# Changes to an antibody Fv against the toxin RelE

The target was the addiction module toxin RelE from Actinopolyspora.

Target sequence: MGRYFLRWGDVAEDAYKKLPGTQQRAVDKRMAQLAENPKDGSSYDPTTDRWTTTADSGSIMIVFALHDNTLRITILRLV

Starting Fv, with VH and VL each numbered sequentially: VH: EVQLVESGGGLVQPGGSLRLSCAASGFDVNRNEIHWVRQAPGKGLEWVASIKLFLGITYYADSVKGRFTISADTSKNTAYLQMNSLRAEDTAVYYCARSELLGDDYSSGAIDYWGQGTLVTVSS VL: DIQMTQSPSSLSASVGDRVTITCRASQSIEDSLAWYQQKPGKAPKLLIYSADDLESGVPSRFSGSRSGTDFTLTISSLQPEDFATYYCQQYYSYKFPWTFGQGTKVEIK

The predicted pose of the binder on its target:
């Protein structure tokens, strides 16, 4: 599937499970892309050390932490 | 050839524990959803738990939440159901099943393959 | 939770008969309904998904239809191998819990 392992914070997982099914599908597709290449289509904020990407034509913002040394992505928020 | 093979069923006393395994072949568990569905003797089908393994997201029926844990090991292409604090009403044949995770809208929720089941009997 | 009410609970029919089984959802599930066949001692087998789409390898005598929240499985000409229990299942909006109908046992006279 991809090189990175995905992990969800509790708040992000709860938000994902409350999304309508079509939005969950859009998030699923974006997560597959992130796991392969997390920096592509993503923005970095050096003040928080956090990354942001979008799904569902921009209607969902995904905030994540990237750990290149352990090949891990932690999904922190869905907005 | 898609196959799901369950194992680990048996007789256990109330309050006991069992771990079920679901060995998958012919597909990658990481690209699919894996489900556990149970059937009490002479009764209908009841959904128990699901995992979207790639995402690391799990779901549980209220009747098992807090007692059962679904997991998977991609290196073994195998899913598991850890069952703790077992009760008589958990007695059933447990089926492992799959649905597509990243398929189109029409097919992604339907279960297209089932294992043959493993019997769990919880009795004094 | 979405409840699925399936009827009848059992029926007897002769080879060649047209058989109809119904399932009613407690709320709208759009087309997110599957039908399964289960023979004694065997795992369920998918027949119909998305309310009316026939799974690959399933005989064309099986068909599904939807009217609002009422769903129907039809066997146009019952065969001896169709002796089984049939279940409907909703998977609406990829949300859990998934729920099944109570089942319909089809017996050959």

Nothing was tested at the bench; all structures and effects on binding are a model's predictions.

## VH F54H and G103P

Combining VH F54H and G103P was predicted to be strongly deleterious relative to the starting design, which remained the template. Phe54 in CDR-H2 had rested on a hydrophobic patch of RelE Leu6, Met31, Ala32 and Ala35, while Gly103 in CDR-H3 only grazed RelE Arg25. The candidate could not be placed reliably. Histidine may have been too polar for the patch, or proline may have constrained its loop.

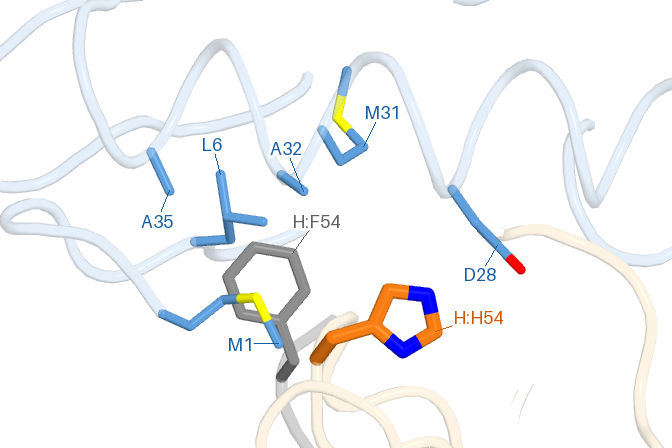
VH F54H overlaid on the template's pose near RelE Leu6, Met31, Ala32 and Ala35, with the old side chain gray, the new one orange and target residues blue. In every panel, a dashed line is a polar contact in that particular model; the text follows the consensus of the predictions, so the two can differ.

## VH K52G and L101F

With VH K52G and L101F, predicted affinity was essentially unchanged, and the template was kept. Lys52 in CDR-H2 had hydrogen-bonded to RelE Tyr16 and formed a salt bridge with Asp28; glycine did neither. Leu101 in CDR-H3 had brushed RelE Asp28, whereas Phe101 lay against RelE Arg77 and Val79 in a different binding pose. The new packing may have offset the lost polar bonds.

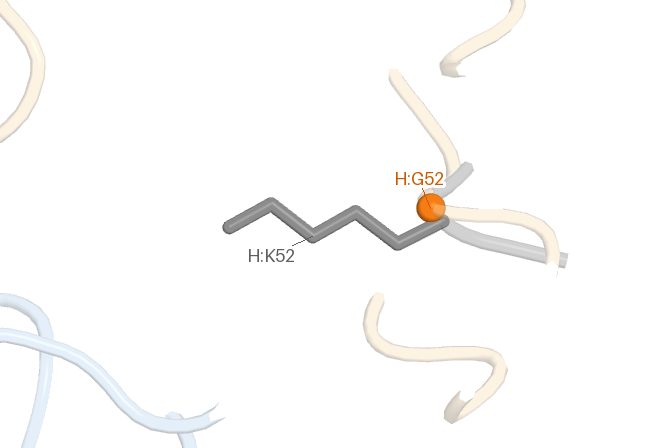
VH K52G, with the previous binder superposed on the new pose.

## VL K95G

The single change VL K95G raised predicted affinity, and this candidate became the template. Lys95 in CDR-L3 had only skimmed RelE loop residues Leu19 and Pro20, and glycine made no lasting contact. Elsewhere, VH Leu101 settled against RelE Asp28. Removing a long, little-used side chain may have let the neighboring loops seat better in this sequence context.

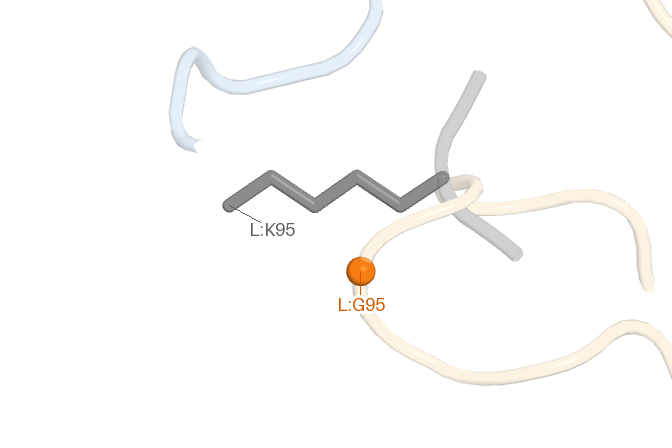
VL K95G, with the previous binder superposed on the new pose.

## VH K52N and L55M

Together, VH K52N and L55M made the Fv far less likely to bind, by the model. Lys52 had engaged RelE Tyr16 and Asp28. Its CDR-H2 neighbor Leu55 had made a backbone hydrogen bond to RelE Trp8 and packed against Asp28 and Met31. No dependable pose emerged. Asparagine lacks lysine's reach and charge, and flexible methionine may have fitted less snugly than leucine, but their effects could not be separated.

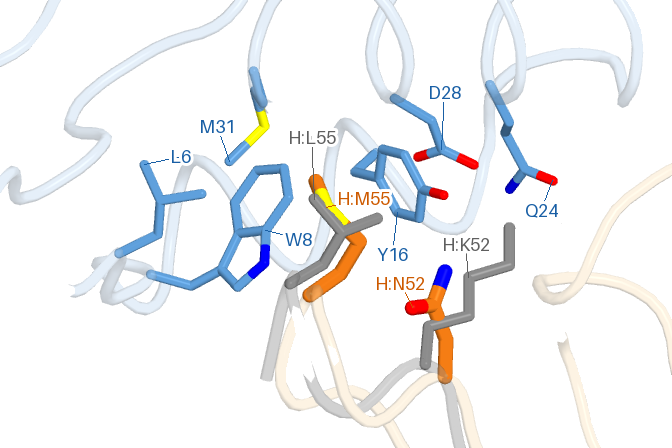
VH K52N and L55M beside RelE Trp8, Tyr16, Asp28 and Met31.

## VH F54W and D105Q

Introducing VH F54W and D105Q lowered predicted affinity sharply. Trp54 covered the same RelE residues as phenylalanine had: Leu6, Met31, Ala32 and Ala35. In CDR-H3, Asp105 had lightly touched RelE Arg25 and Lys29, while Gln105 grazed only Arg25. VH Leu101 also lost its packing on RelE Asp28. The bulkier ring may have shifted the fit, or the lost negative charge may have mattered beside that basic stretch of helix.

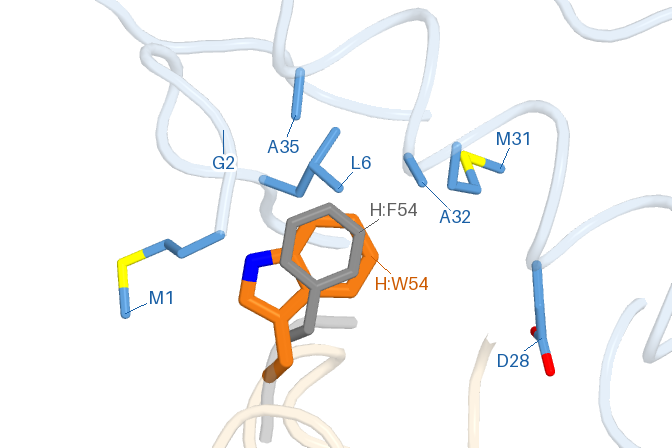
VH F54W among RelE Leu6, Met31, Ala32 and Ala35.

## VH I57Q and Y59E

The CDR-H2 pair VH I57Q and Y59E was predicted to destabilize the complex severely. Ile57 had nestled against RelE Trp8, Glu13 and Tyr16, and Tyr59 had lain along RelE Lys17 while hydrogen-bonding to Gln24. The model found no convincing arrangement for the candidate. Both changes traded packing surface for polar groups, which probably suited the target's aromatic rings and lysine stem poorly.

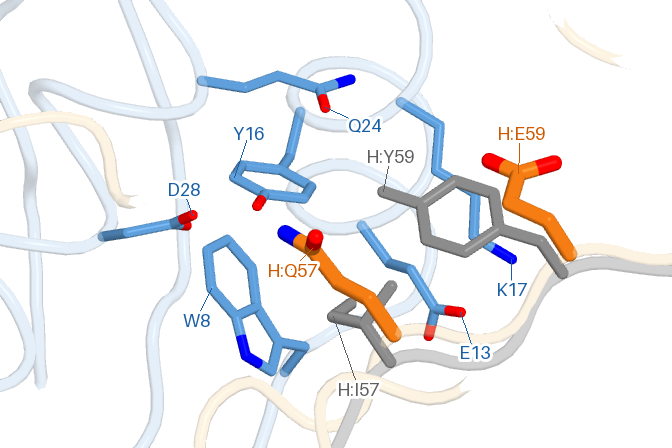
VH I57Q and Y59E overlaid on the template's pose, with RelE Trp8, Glu13, Tyr16, Lys17 and Gln24.

## VH K52Y and F54E

For VH K52Y with F54E, predicted affinity was much lower. The template's Lys52 had bonded to RelE Tyr16 and Asp28, and its Phe54 had covered the patch around RelE Met31. The new pose was too uncertain to assign contacts. Tyrosine cannot replace a salt bridge, and burying glutamate on a nonpolar surface is usually costly, so either change could have been responsible.

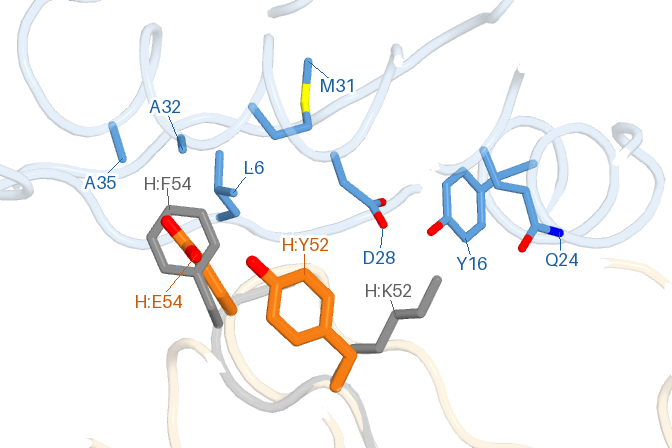
VH K52Y and F54E overlaid on the template's pose near RelE Leu6, Tyr16, Asp28 and Met31.

## VH I57Y and S108E

The candidate carrying VH I57Y and S108E was much less likely to bind, by the model. Ile57 had fitted against RelE Trp8, Glu13 and Tyr16, where a strand meets a helix, while Ser108 in CDR-H3 hardly reached RelE Arg25. No trustworthy pose remained. Tyrosine may have been too large for the isoleucine's niche, although a penalty from the glutamate could not be excluded.

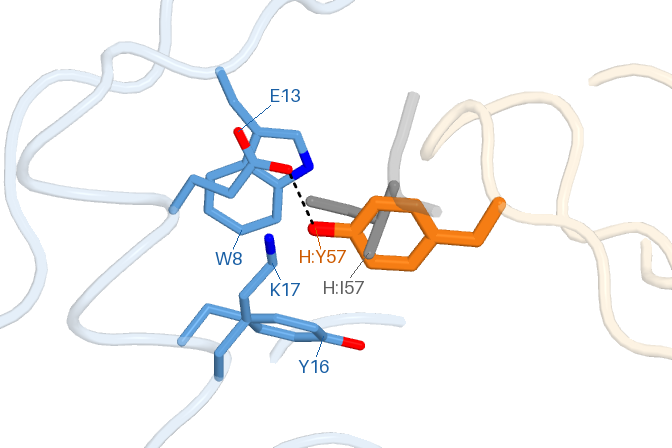
VH I57Y beside RelE Trp8, Glu13, Tyr16 and Lys17.

## VH I57K and Y59W

VH I57K plus Y59W was predicted to be highly deleterious. Ile57 had packed with RelE Trp8, Glu13 and Tyr16, and Tyr59 with RelE Lys17, but the candidate had no well-defined placement. Lysine could in principle have paired with RelE Glu13. Any such gain was perhaps outweighed by placing a charge in an aromatic niche, or by the wider ring at VH position 59.

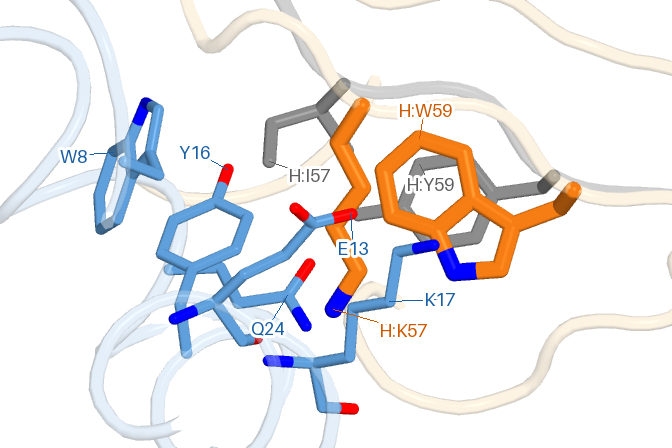
VH I57K and Y59W overlaid on the template's pose, with RelE Trp8, Glu13, Tyr16 and Lys17.

## VH D105W

On its own, VH D105W caused a steep fall in predicted affinity. Asp105 had made only glancing contact with RelE Arg25 and Lys29, yet with tryptophan the model could no longer position the Fv with confidence. Those light contacts probably understated the aspartate's role: charge attraction acts at a distance, and the site may also have lacked room for an indole.

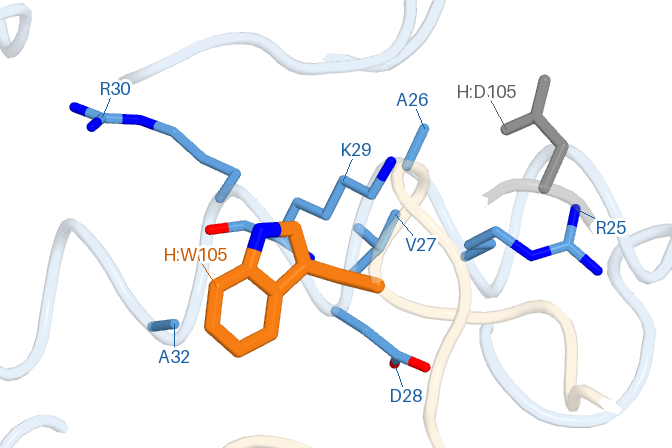
VH D105W overlaid on the template's pose near RelE Arg25, Asp28 and Lys29.

## VH L53G and VL Y94R

Pairing VH L53G with VL Y94R was predicted to be beneficial, and both changes entered the template. Neither leucine nor glycine at VH position 53 held a steady target contact. In CDR-L3, Tyr94 had brushed RelE Gln24, and Arg94 brushed both Gly21 and Gln24. VH Arg31 gained packing on RelE Met1. These small differences did not clearly explain the improvement or identify which change produced it.

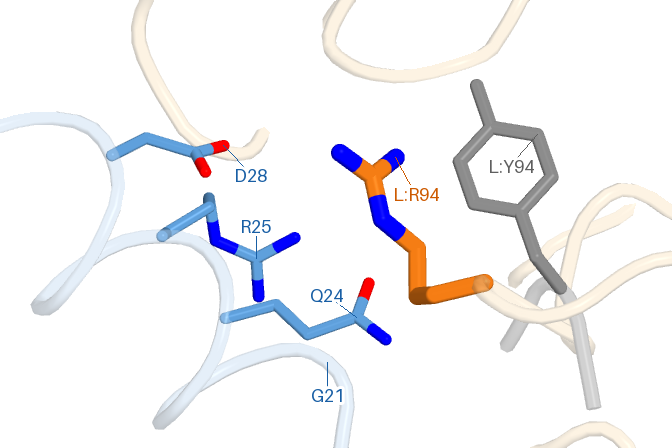
VL Y94R near RelE Gly21, Gln24, Arg25 and Asp28.

## VL E30D

VL E30D was predicted to be neutral and was not carried forward. Neither glutamate nor aspartate at this CDR-L1 position engaged RelE consistently. Shortening the side chain while keeping its charge presumably left the interface undisturbed.

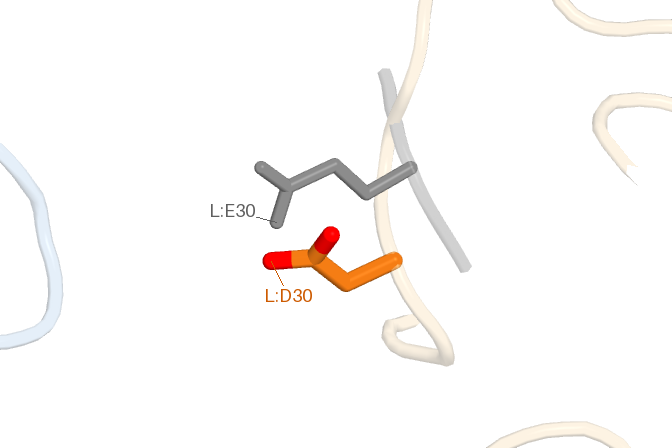
VL E30D, with no RelE residue close enough to be drawn.

## VH R31Y and I57L

After VH R31Y and I57L, predicted affinity fell far below the template's. In CDR-H1, Tyr31 kept arginine's packing on RelE Met1 and added a hydrogen bond to its backbone. Leu57, like isoleucine, touched RelE Trp8, Glu13 and Tyr16. VH Asp105 gained packing on RelE Arg25 and VL Arg94 a salt bridge with RelE Asp28, while VH Lys52 lost a hydrogen bond to RelE Gln24. Contacts so well preserved did not account for so large a loss.

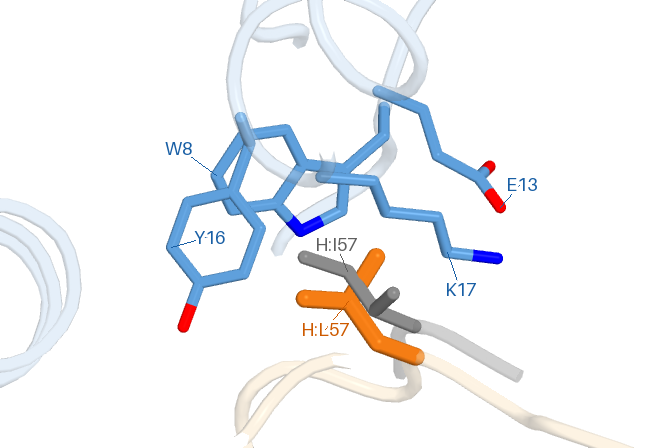
VH I57L beside RelE Trp8, Glu13, Tyr16 and Lys17.

## VH I57Y and D105Q

VH I57Y combined with D105Q was predicted to destabilize the complex greatly. Ile57 had occupied its niche at RelE Trp8, Glu13 and Tyr16, and Asp105 had just reached RelE Arg25. The candidate's pose was unresolved. Each change had already appeared in an unfavorable pair, consistent with crowding at position 57, a need for charge at 105, or both.

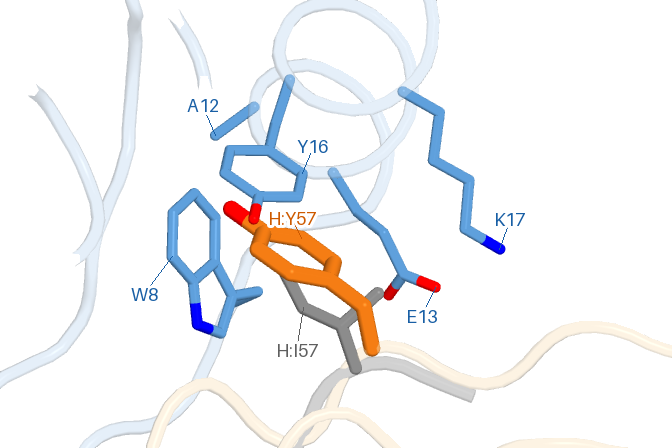
VH I57Y overlaid on the template's pose near RelE Trp8, Ala12, Glu13 and Tyr16.

## VH Y59H

With VH Y59H alone, the model rated binding far less likely. Tyr59 had leaned on RelE Lys17, and histidine yielded no reliable complex. Because nothing else changed, the loss could be assigned to this position. The smaller, more polar imidazole probably covered the lysine's aliphatic stem less well than tyrosine did.

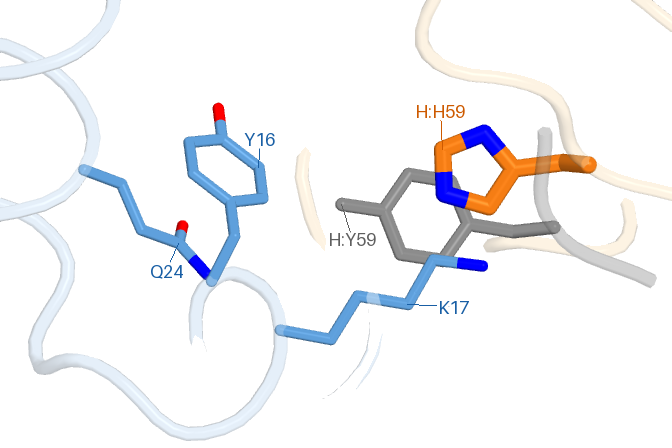
VH Y59H beside RelE Tyr16, Lys17 and Gln24.

## VL S93D and G95K

VL S93D and G95K together raised predicted affinity sharply, and the candidate became the template. Ser93 had made no persistent contact, whereas Asp93 packed against RelE Pro20 and hydrogen-bonded to the Gly21 backbone. Gly95 had grazed RelE Lys17, while the restored Lys95 hydrogen-bonded to the backbone of RelE Leu19.

Elsewhere, VH Asn30 met RelE Met1, and RelE Arg25 gained a backbone hydrogen bond from VH Gly103 and packing from VL Arg94. VH Lys52 lost its bond to RelE Gln24. Aspartate often suits exposed backbone amides at the start of a helix and may have anchored CDR-L3 there. Since removing Lys95 had helped earlier, its value may have depended on its new neighbors.

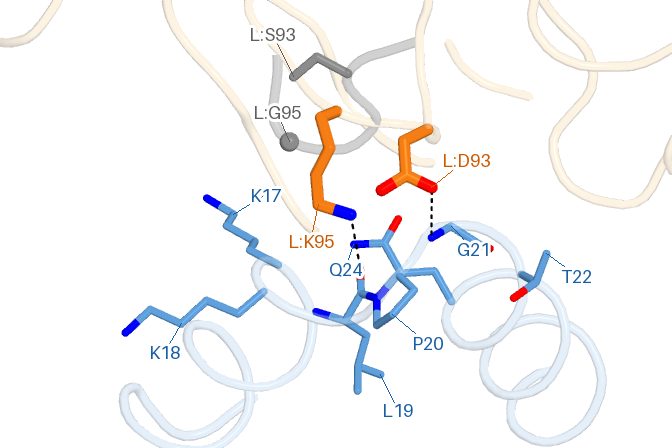
VL S93D and G95K near RelE Leu19, Pro20 and Gly21, with the previous binder superposed on the new pose.

## The design with VH L53G, VL S93D and VL Y94R

This last template was the best overall, with a confidently modelled interface and much higher predicted affinity than the starting design. It carried VH L53G, VL S93D and VL Y94R, with VL position 95 back at lysine.

Final sequence: VH: EVQLVESGGGLVQPGGSLRLSCAASGFDVNRNEIHWVRQAPGKGLEWVASIKGFLGITYYADSVKGRFTISADTSKNTAYLQMNSLRAEDTAVYYCARSELLGDDYSSGAIDYWGQGTLVTVSS VL: DIQMTQSPSSLSASVGDRVTITCRASQSIEDSLAWYQQKPGKAPKLLIYSADDLESGVPSRFSGSRSGTDFTLTISSLQPEDFATYYCQQYYDRKFPWTFGQGTKVEIK

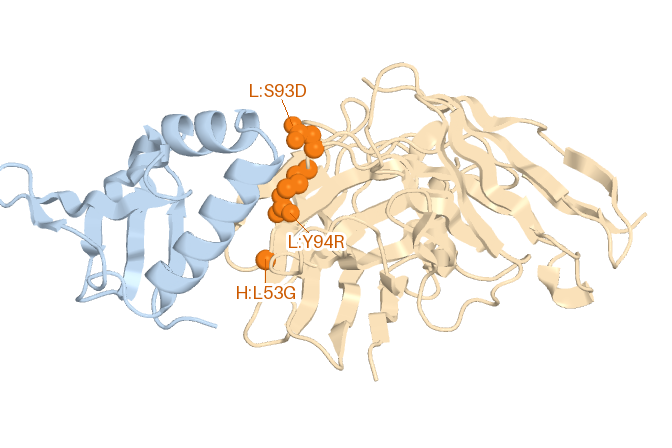
The whole final complex, with RelE pale blue, the Fv pale orange and side chains that differ from the start as orange spheres.

## What the predictions favored against RelE

The predictions favored a closely fitted, largely hydrophobic CDR-H2. VH Phe54 and Leu55 covered the surface around RelE Met31, VH Ile57 met RelE Trp8 and Tyr16, and VH Tyr59 lay on RelE Lys17. VH Lys52 added a hydrogen bond to RelE Tyr16. Of these binder residues, only Tyr59 was changed alone, so the evidence for the rest came from pairs.

Around that core, the model preferred complementary charges and backbone hydrogen bonds. RelE Arg25 was held by a salt bridge from VH Asp105 and backbone bonds from VH Gly103 and Asp104. VL Arg94 paired with RelE Asp28 despite lying near the like-charged Arg25, and VL Asp93 and Lys95 supplied polar partners for the RelE backbone at Gly21 and Leu19.

The predictions disfavored candidates that made the CDR-H2 core more polar or bulkier, or removed the acid at VH position 105. Even a pair containing the conservative VH I57L fared badly. Every predicted gain came from changing positions with little or no prior target contact, mostly in CDR-L3, while the core's contacting residues stayed intact.